Biochemist: The target is the Water stress and hypersensitive response domain-containing protein from Ignavibacteria.

Target sequence: MRRKLAVIAAVTMVLSGCATVKQAMEGVQPVQTVKNLQFKLTSVSNFRLSGISLSSMSSYSDLRLGDVARVASDFATERMPVQFTLNTDVRNPNTSSSGFSLVLRDLRWRLVIDTSFAVSGNVTGPLRVPEGGTSVNVPVPMELDLMKTFRGHSLKGLVNLAMAIGGVNGSASRLRLFVQPSVDGPFGAIRYPGEIEVVDKEFR

Starting minibinder: SEEEEKRLRKKKQDLDFLIDVLFDKLAIKALEYVKLEKEPDTEENRKKKKKIEKEFNQILKDLAKTHDAIVEKYSQ

A model of the two together, with the target as the first chain:
Amino acid sequence: MRRKLAVIAAVTMVLSGCATVKQAMEGVQPVQTVKNLQFKLTSVSNFRLSGISLSSMSSYSDLRLGDVARVASDFATERMPVQFTLNTDVRNPNTSSSGFSLVLRDLRWRLVIDTSFAVSGNVTGPLRVPEGGTSVNVPVPMELDLMKTFRGHSLKGLVNLAMAIGGVNGSASRLRLFVQPSVDGPFGAIRYPGEIEVVDKEFR
Amino acid sequence: SEEEEKRLRKKKQDLDFLIDVLFDKLAIKALEYVKLEKEPDTEENRKKKKKIEKEFNQILKDLAKTHDAIVEKYSQ
């Protein structure tokens, strides 16, 4: 009697364990689902040059003496610090009936300005991406020094670049963002092995 | 025509160079002002700062005017 109850209990626990493993596996998306994620670069926000907000600046007439002095002082010491947020959208276009949300553990990224590497970093998750094409905003905060990438450019040239990206009429068109997502798997983190280009105003 | 295109490029290039020069002058005046702010607050230094600020504002006005002229003529 005890051995039969122990066997039935063991089989029941094994079957319950399989259901639990299956439920856990259903909560972790396979690599091919990550591969199908689409990303879009939507906007640049909160752009600061040498601590000065550019987001409301539309022309040179908006420049203040103290602001110009701050930027010029940094440039004279071979610095051109910028801070901004790249707003990206991510979606899973898979229309399967599963209803799963893909949970990204993190989003490793690399930024190129014009043709020059600028900086890389990571967005820490969790980032939940539902099926069915609903997009999720992922803000990517940036801190970099334009002088490290564009050494030899004039002060005016670097200010114009900053204004072209982060001014009132600025855009992300001169930026190329590359991302490499990861997910939690049952045996540890699974990172997508390639980079995915995040294109301005277009899902890819 | 190619000759007319070259002429327009040359004109735009000259205006872009003028903006570059004006911007450098603007930066120099701003740095001079900040340097004087670190000096003792004397009447002589206040007068120097006011003069520099007036020169800064004139350069900024010229810079904005030159830029607006480029935008108006060469709408890109």

Structural biologist: All structures and outcomes here are computational predictions, so the effects on binding are plausible estimates, not measured results.

Biochemist: How does the binder fare with p.Leu31Lys/p.His67Asn?

Structural biologist: It ranks far lower, with no dependable placement on the target. Leu31, in the binder's first helix, lies against target Ala69, Ala72 and Ser73, while His67, in its second, meets target Tyr60. Lysine's charge may suit that alanine patch poorly.

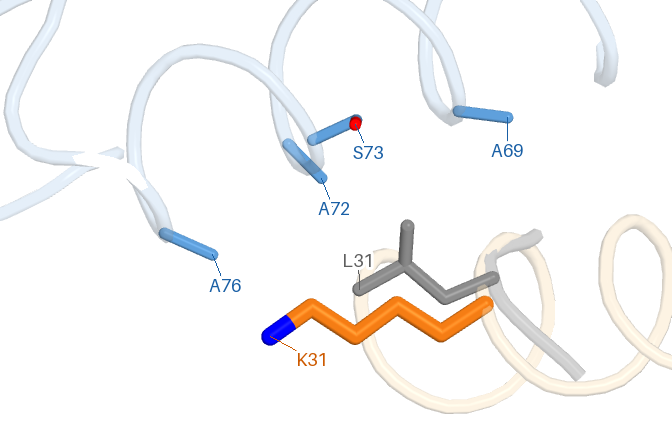
Position 31 in p.Leu31Lys, overlaid on the earlier pose, with the old side chain gray, the new orange, and target Ala69, Ala72 and Ser73 blue. Throughout, dashed lines are the polar contacts of just the one model drawn; the discussion ignores those that don't recur across predictions.

Biochemist: What about p.Ala27Ser/p.Leu63Asp?

Structural biologist: Predicted binding is much weaker, and the pose uncertain. Binder Ala27 grazes target Val68, Ala72 and Leu155, and binder Leu63 rests on target Tyr60. Both swaps bring polar groups to greasy surfaces, so either could be responsible.

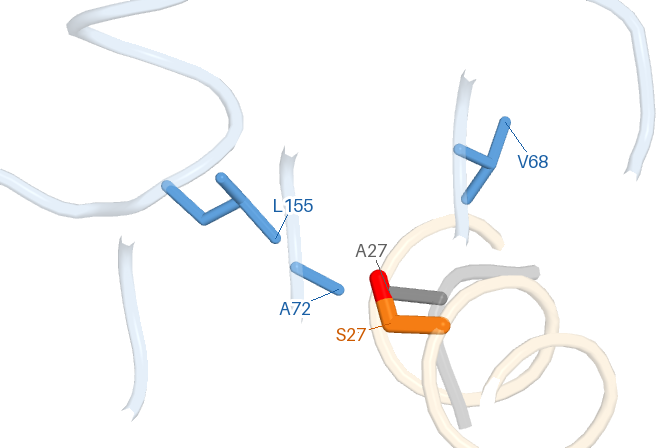
p.Ala27Ser beside target Val68, Ala72 and Leu155.

Biochemist: And p.Phe23Tyr/p.Ala30Gly?

Structural biologist: The modelled interface deteriorates sharply, leaving no reliable arrangement. Binder Phe23 nestles among target Tyr60, Leu155, Lys156 and Val159, where a hydroxyl may be awkward. Glycine removes binder Ala30's methyl from target Leu65, Val68 and Ala69, and may loosen the helix.

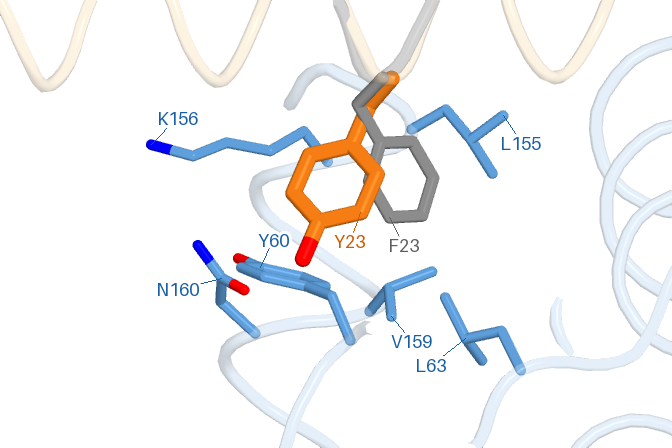
p.Phe23Tyr overlaid on the earlier pose, near target Tyr60, Leu155, Lys156 and Val159.

Biochemist: What does p.Ala27Leu/p.Leu60Phe do?

Structural biologist: It comes out far behind, and the model cannot settle its position. Binder Leu60 fits against target Tyr60, Ser61 and Leu63. A rigid ring there, or extra bulk at binder position 27, might crowd the interface.

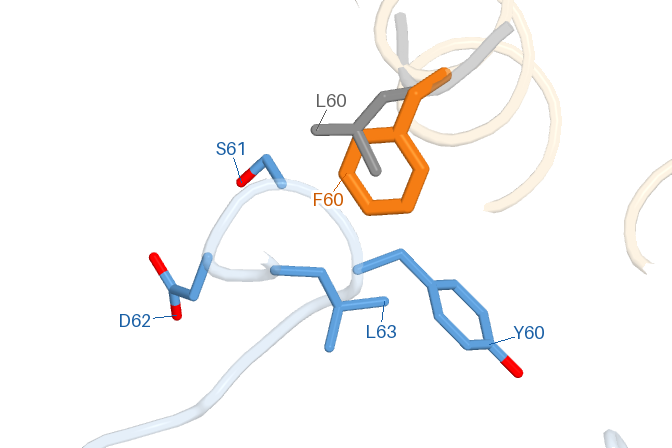
p.Leu60Phe overlaid on the earlier pose, near target Tyr60, Ser61 and Leu63.

Biochemist: Where does p.Ala27Asp/p.Ala30Val land?

Structural biologist: Far lower in the ranking, without a trustworthy pose. Both binder alanines face the target helix around Val68. Aspartate would put charge against hydrocarbon, and valine's branch may need more room than is available.

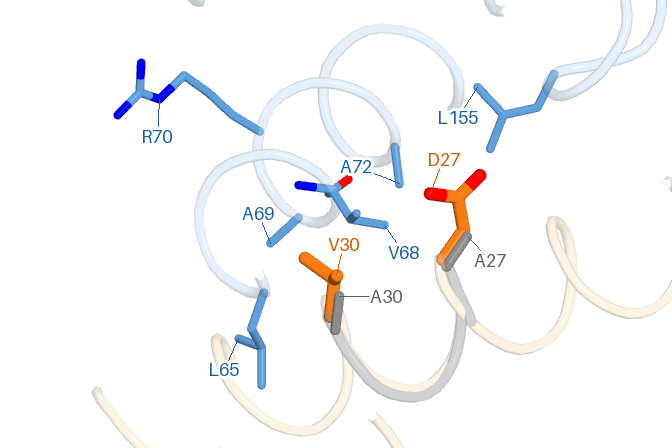
p.Ala27Asp/p.Ala30Val overlaid on the earlier pose, near target Leu65, Val68, Ala69 and Ala72.

Biochemist: How about p.Leu60Lys/p.His67Asn?

Structural biologist: The modelled interface improves, making this the running best. Binder Lys60 keeps leucine's contact with target Ser61 and adds hydrogen bonds to the backbone of target Ser61 and Leu63, plausibly because its long chain delivers an amine to their carbonyls. Binder Asn67 only brushes target Tyr60. Since asparagine is tolerated here, Lys31 looks the likelier problem in the first candidate.

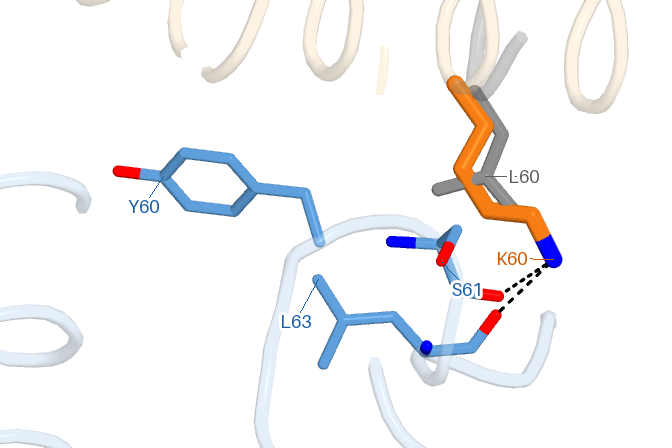
p.Leu60Lys beside target Tyr60, Ser61 and Leu63.

Biochemist: Building on that, what of p.Glu53Leu/p.Phe56Met?

Structural biologist: Predicted binding is far weaker, with no clear docking. In the binder's second helix, Glu53 merely skims target Leu65, but Phe56 spreads across target Arg64, Leu65 and Val68. Methionine may be a poor substitute for that broad ring.

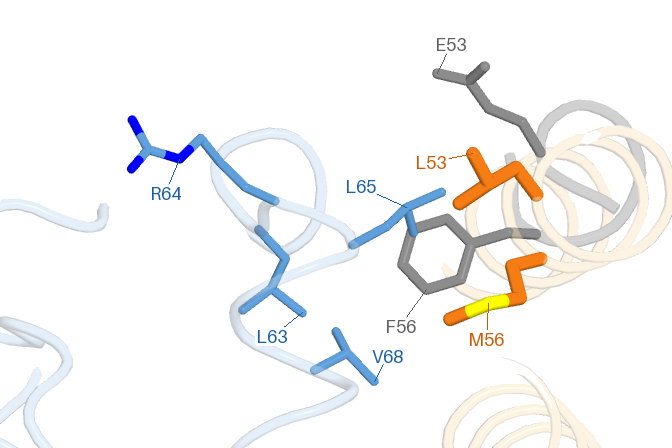
p.Glu53Leu/p.Phe56Met beside target Arg64, Leu65 and Val68.

Biochemist: And p.Ala30Ile/p.Tyr33Trp?

Structural biologist: That falls well behind in the prediction, and its placement is unresolved. Binder Ala30 and Tyr33 both touch target Leu65, and enlarging them could push the helices apart.

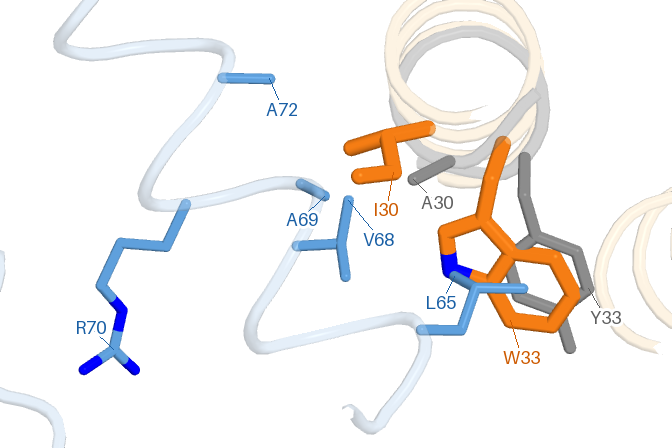
p.Ala30Ile/p.Tyr33Trp overlaid on the earlier pose, near target Leu65, Val68 and Ala69.

Biochemist: What happens with p.Phe23Leu/p.Lys60Val?

Structural biologist: It ranks lower. Binder Leu23 keeps target Tyr60 but loses Leu155, Lys156 and Val159. Binder Val60 still touches target Ser61, but has no amine for the backbone hydrogen bonds. Either loss could matter.

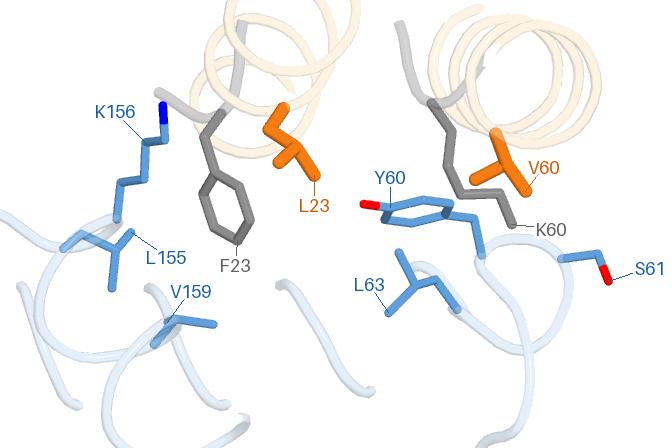
p.Phe23Leu/p.Lys60Val beside target Tyr60, Ser61, Leu63 and Leu155.

Biochemist: How does p.Ile19Leu/p.Phe56Ile compare?

Structural biologist: The modelled interface deteriorates badly, and no convincing pose emerges. Binder Ile19 leans on target Lys156, and leucine is a modest change there. I suspect the renewed loss of the binder's Phe56 ring, though neither swap is isolated.

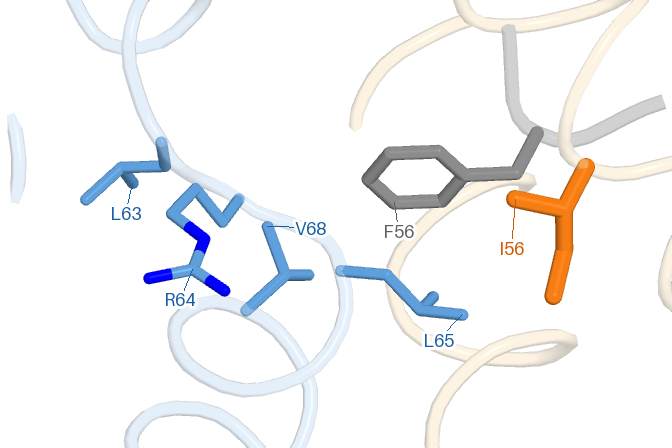
p.Phe56Ile beside target Arg64, Leu65 and Val68.

Biochemist: What about p.Phe23Val/p.Val34Tyr?

Structural biologist: Predicted binding is weaker. Binder Val23 holds target Leu155 and Lys156 but loses Tyr60 and Val159, perhaps for lack of reach. Binder Tyr34 keeps valine's contact with target Ala69 and adds Gly66, without rescuing the pair.

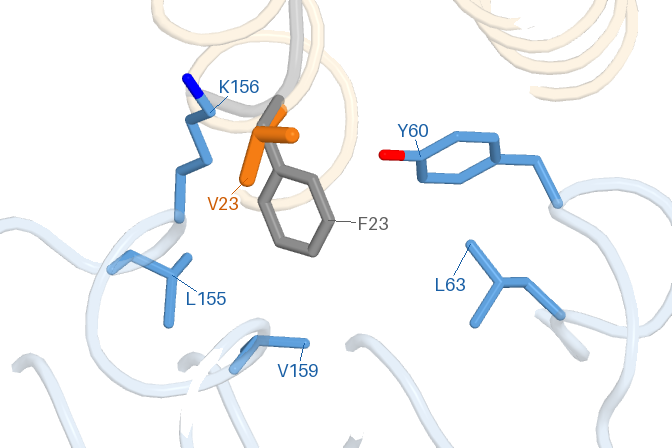
p.Phe23Val beside target Tyr60, Leu155, Lys156 and Val159.

Biochemist: And p.Asp24Ile/p.Ala27Met?

Structural biologist: This candidate ranks much lower. Binder Met27 presses on target Val68, Ala72 and Leu155, which alanine only grazed, while Ile24, like the aspartate, hardly reaches Leu155. However, target Lys156 loses its salt bridge with binder Asp20 and its contact with binder Phe23. Filling one gap may disturb the neighbouring fit.

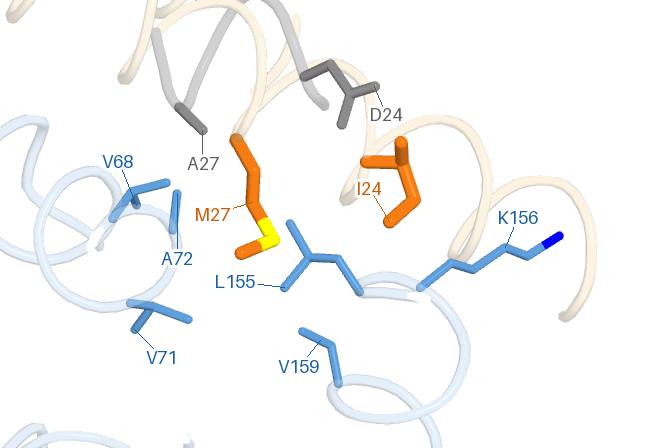
p.Asp24Ile/p.Ala27Met beside target Val68, Ala72, Leu155 and Lys156.

Biochemist: How does p.Leu63Met/p.Asn67Val do?

Structural biologist: It comes out a long way behind, with its docking in doubt. Both binder positions face target Tyr60. Valine is a poor helix former, but the contacts don't explain so large a drop.

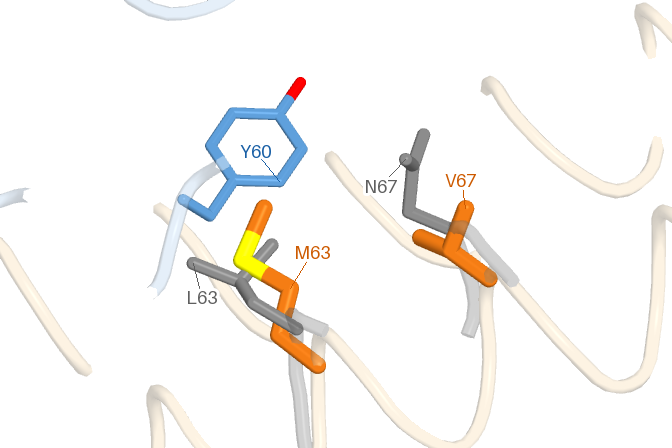
p.Leu63Met/p.Asn67Val overlaid on the earlier pose, near target Tyr60.

Biochemist: What of p.Phe23Ser/p.Leu63Phe?

Structural biologist: Predicted binding is much weaker, and the arrangement unreliable. A small polar serine at binder position 23 would leave target Leu155 and Val159 poorly covered, while binder Phe63 changes the shape offered to target Tyr60.

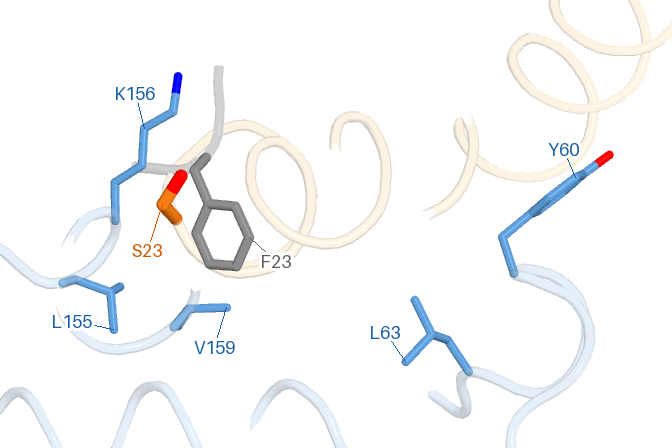
p.Phe23Ser beside target Tyr60, Leu155, Lys156 and Val159.

Biochemist: And p.Ile19Gly/p.Phe23Met?

Structural biologist: It comes out ahead in the prediction and becomes the running best. Binder Met23 gives up target Tyr60 but keeps Leu155, Lys156 and Val159, perhaps because its flexible, nonpolar chain moulds to them. Binder Gly19 scarcely meets target Lys156, and binder Asp20's salt bridge disappears, so that bridge seems dispensable. The contacts don't show why the pair gains, or which swap deserves credit.

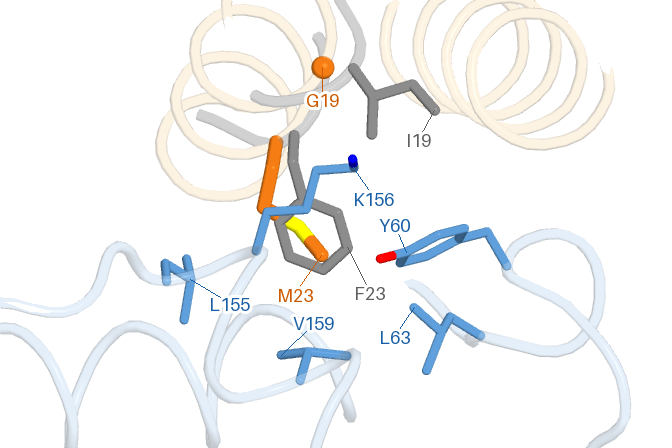
p.Ile19Gly/p.Phe23Met beside target Leu155, Lys156 and Val159.

Biochemist: From there, what does p.Tyr33Ile/p.Lys60Met do?

Structural biologist: The modelled interface deteriorates greatly. Binder Ile33 still touches target Leu65. Binder Met60 keeps target Ser61 but loses Tyr60 and the backbone hydrogen bonds, suggesting that length cannot replace lysine's amine. Binder Val34 and Phe56 also slip from target Ala69 and Arg64, respectively.

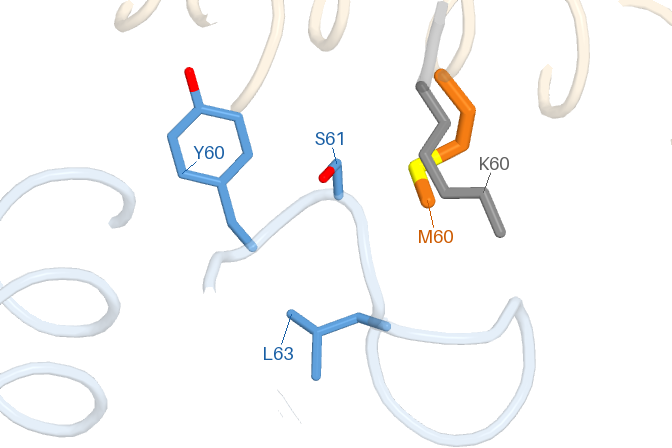
p.Lys60Met beside target Tyr60, Ser61 and Leu63.

Biochemist: How about p.Met23Ala/p.Leu63Trp?

Structural biologist: It ranks lower. Binder Ala23 touches target Tyr60 and Lys156 and gains a backbone hydrogen bond with Tyr60, but abandons Leu155 and Val159. Binder Trp63 adds target Ser61 to leucine's contacts, while binder Leu26 leaves target Val68 for Tyr60. The gains apparently don't repay the lost hydrophobic cover.

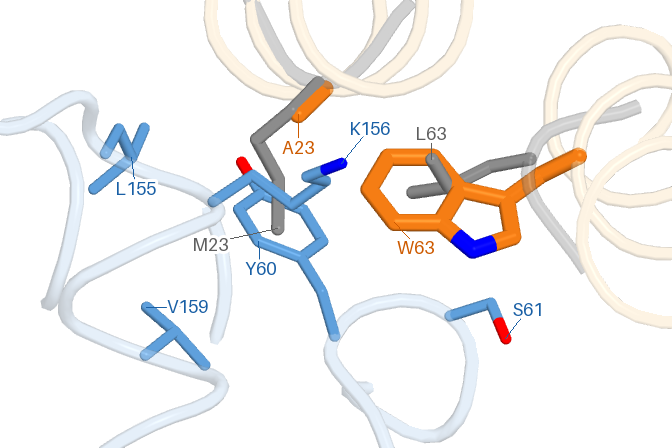
p.Met23Ala/p.Leu63Trp beside target Tyr60, Ser61, Leu155 and Val159.

Biochemist: And p.Met23Pro/p.Ala27Leu?

Structural biologist: Predicted binding is far weaker, and the binder shifts. Its Pro23 trades methionine's contacts for target Tyr60 alone, and its Leu27 settles on target Leu155. Binder Leu26 and Ala30 lose target Val68 and Leu65, respectively. Proline may distort the helix, and leucine may wedge it away.

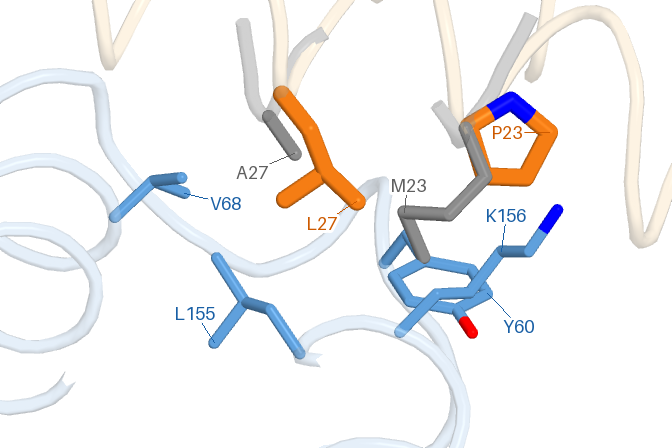
p.Met23Pro/p.Ala27Leu with the old binder overlaid on the new pose, near target Tyr60, Val68, Leu155 and Lys156.

Biochemist: Which design is best overall?

Structural biologist: The one carrying p.Ile19Gly/p.Phe23Met/p.Leu60Lys/p.His67Asn. It ranks far higher than the start, and its predicted interface is confident.

Final sequence: SEEEEKRLRKKKQDLDFLGDVLMDKLAIKALEYVKLEKEPDTEENRKKKKKIEKEFNQIKKDLAKTNDAIVEKYSQ

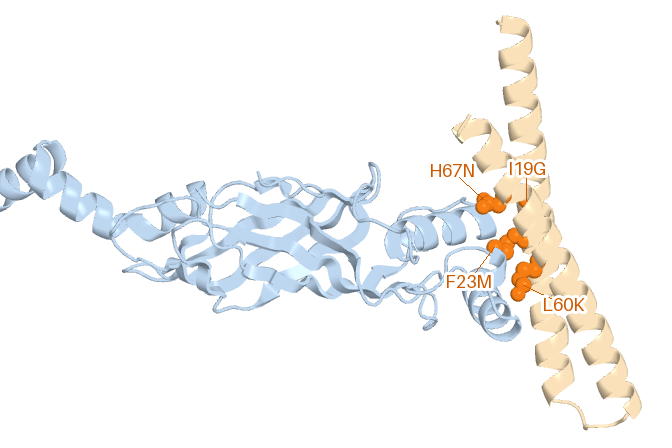
The whole final complex, with the target pale blue, the binder pale orange and the changed side chains as orange spheres.

Biochemist: So what does this target want from a binder?

Structural biologist: The predictions favor a close, mostly nonpolar fit along the target helix from Leu65 to Ser73. Binder Leu26, Ala30, Leu31, Tyr33, Val34 and the ring of Phe56 supply it, with a small alanine kept at position 27.

They also favor a nonpolar side chain at binder position 23 that reaches target Leu155, Lys156 and Val159, as methionine does. Lysine suits binder position 60, hydrogen bonding to the backbone of target Ser61 and Leu63. Binder Leu63 and Asn67 cover target Tyr60, and binder Asp20 hydrogen bonds to target Ser154.

On the binder, they argue against bulk or polarity at 27, replacing Ala30 or Leu63, charge at 31, removing the ring at 56 or the amine at 60, and short side chains or proline at 23. Because every candidate pairs two swaps, these single-position preferences remain inferences.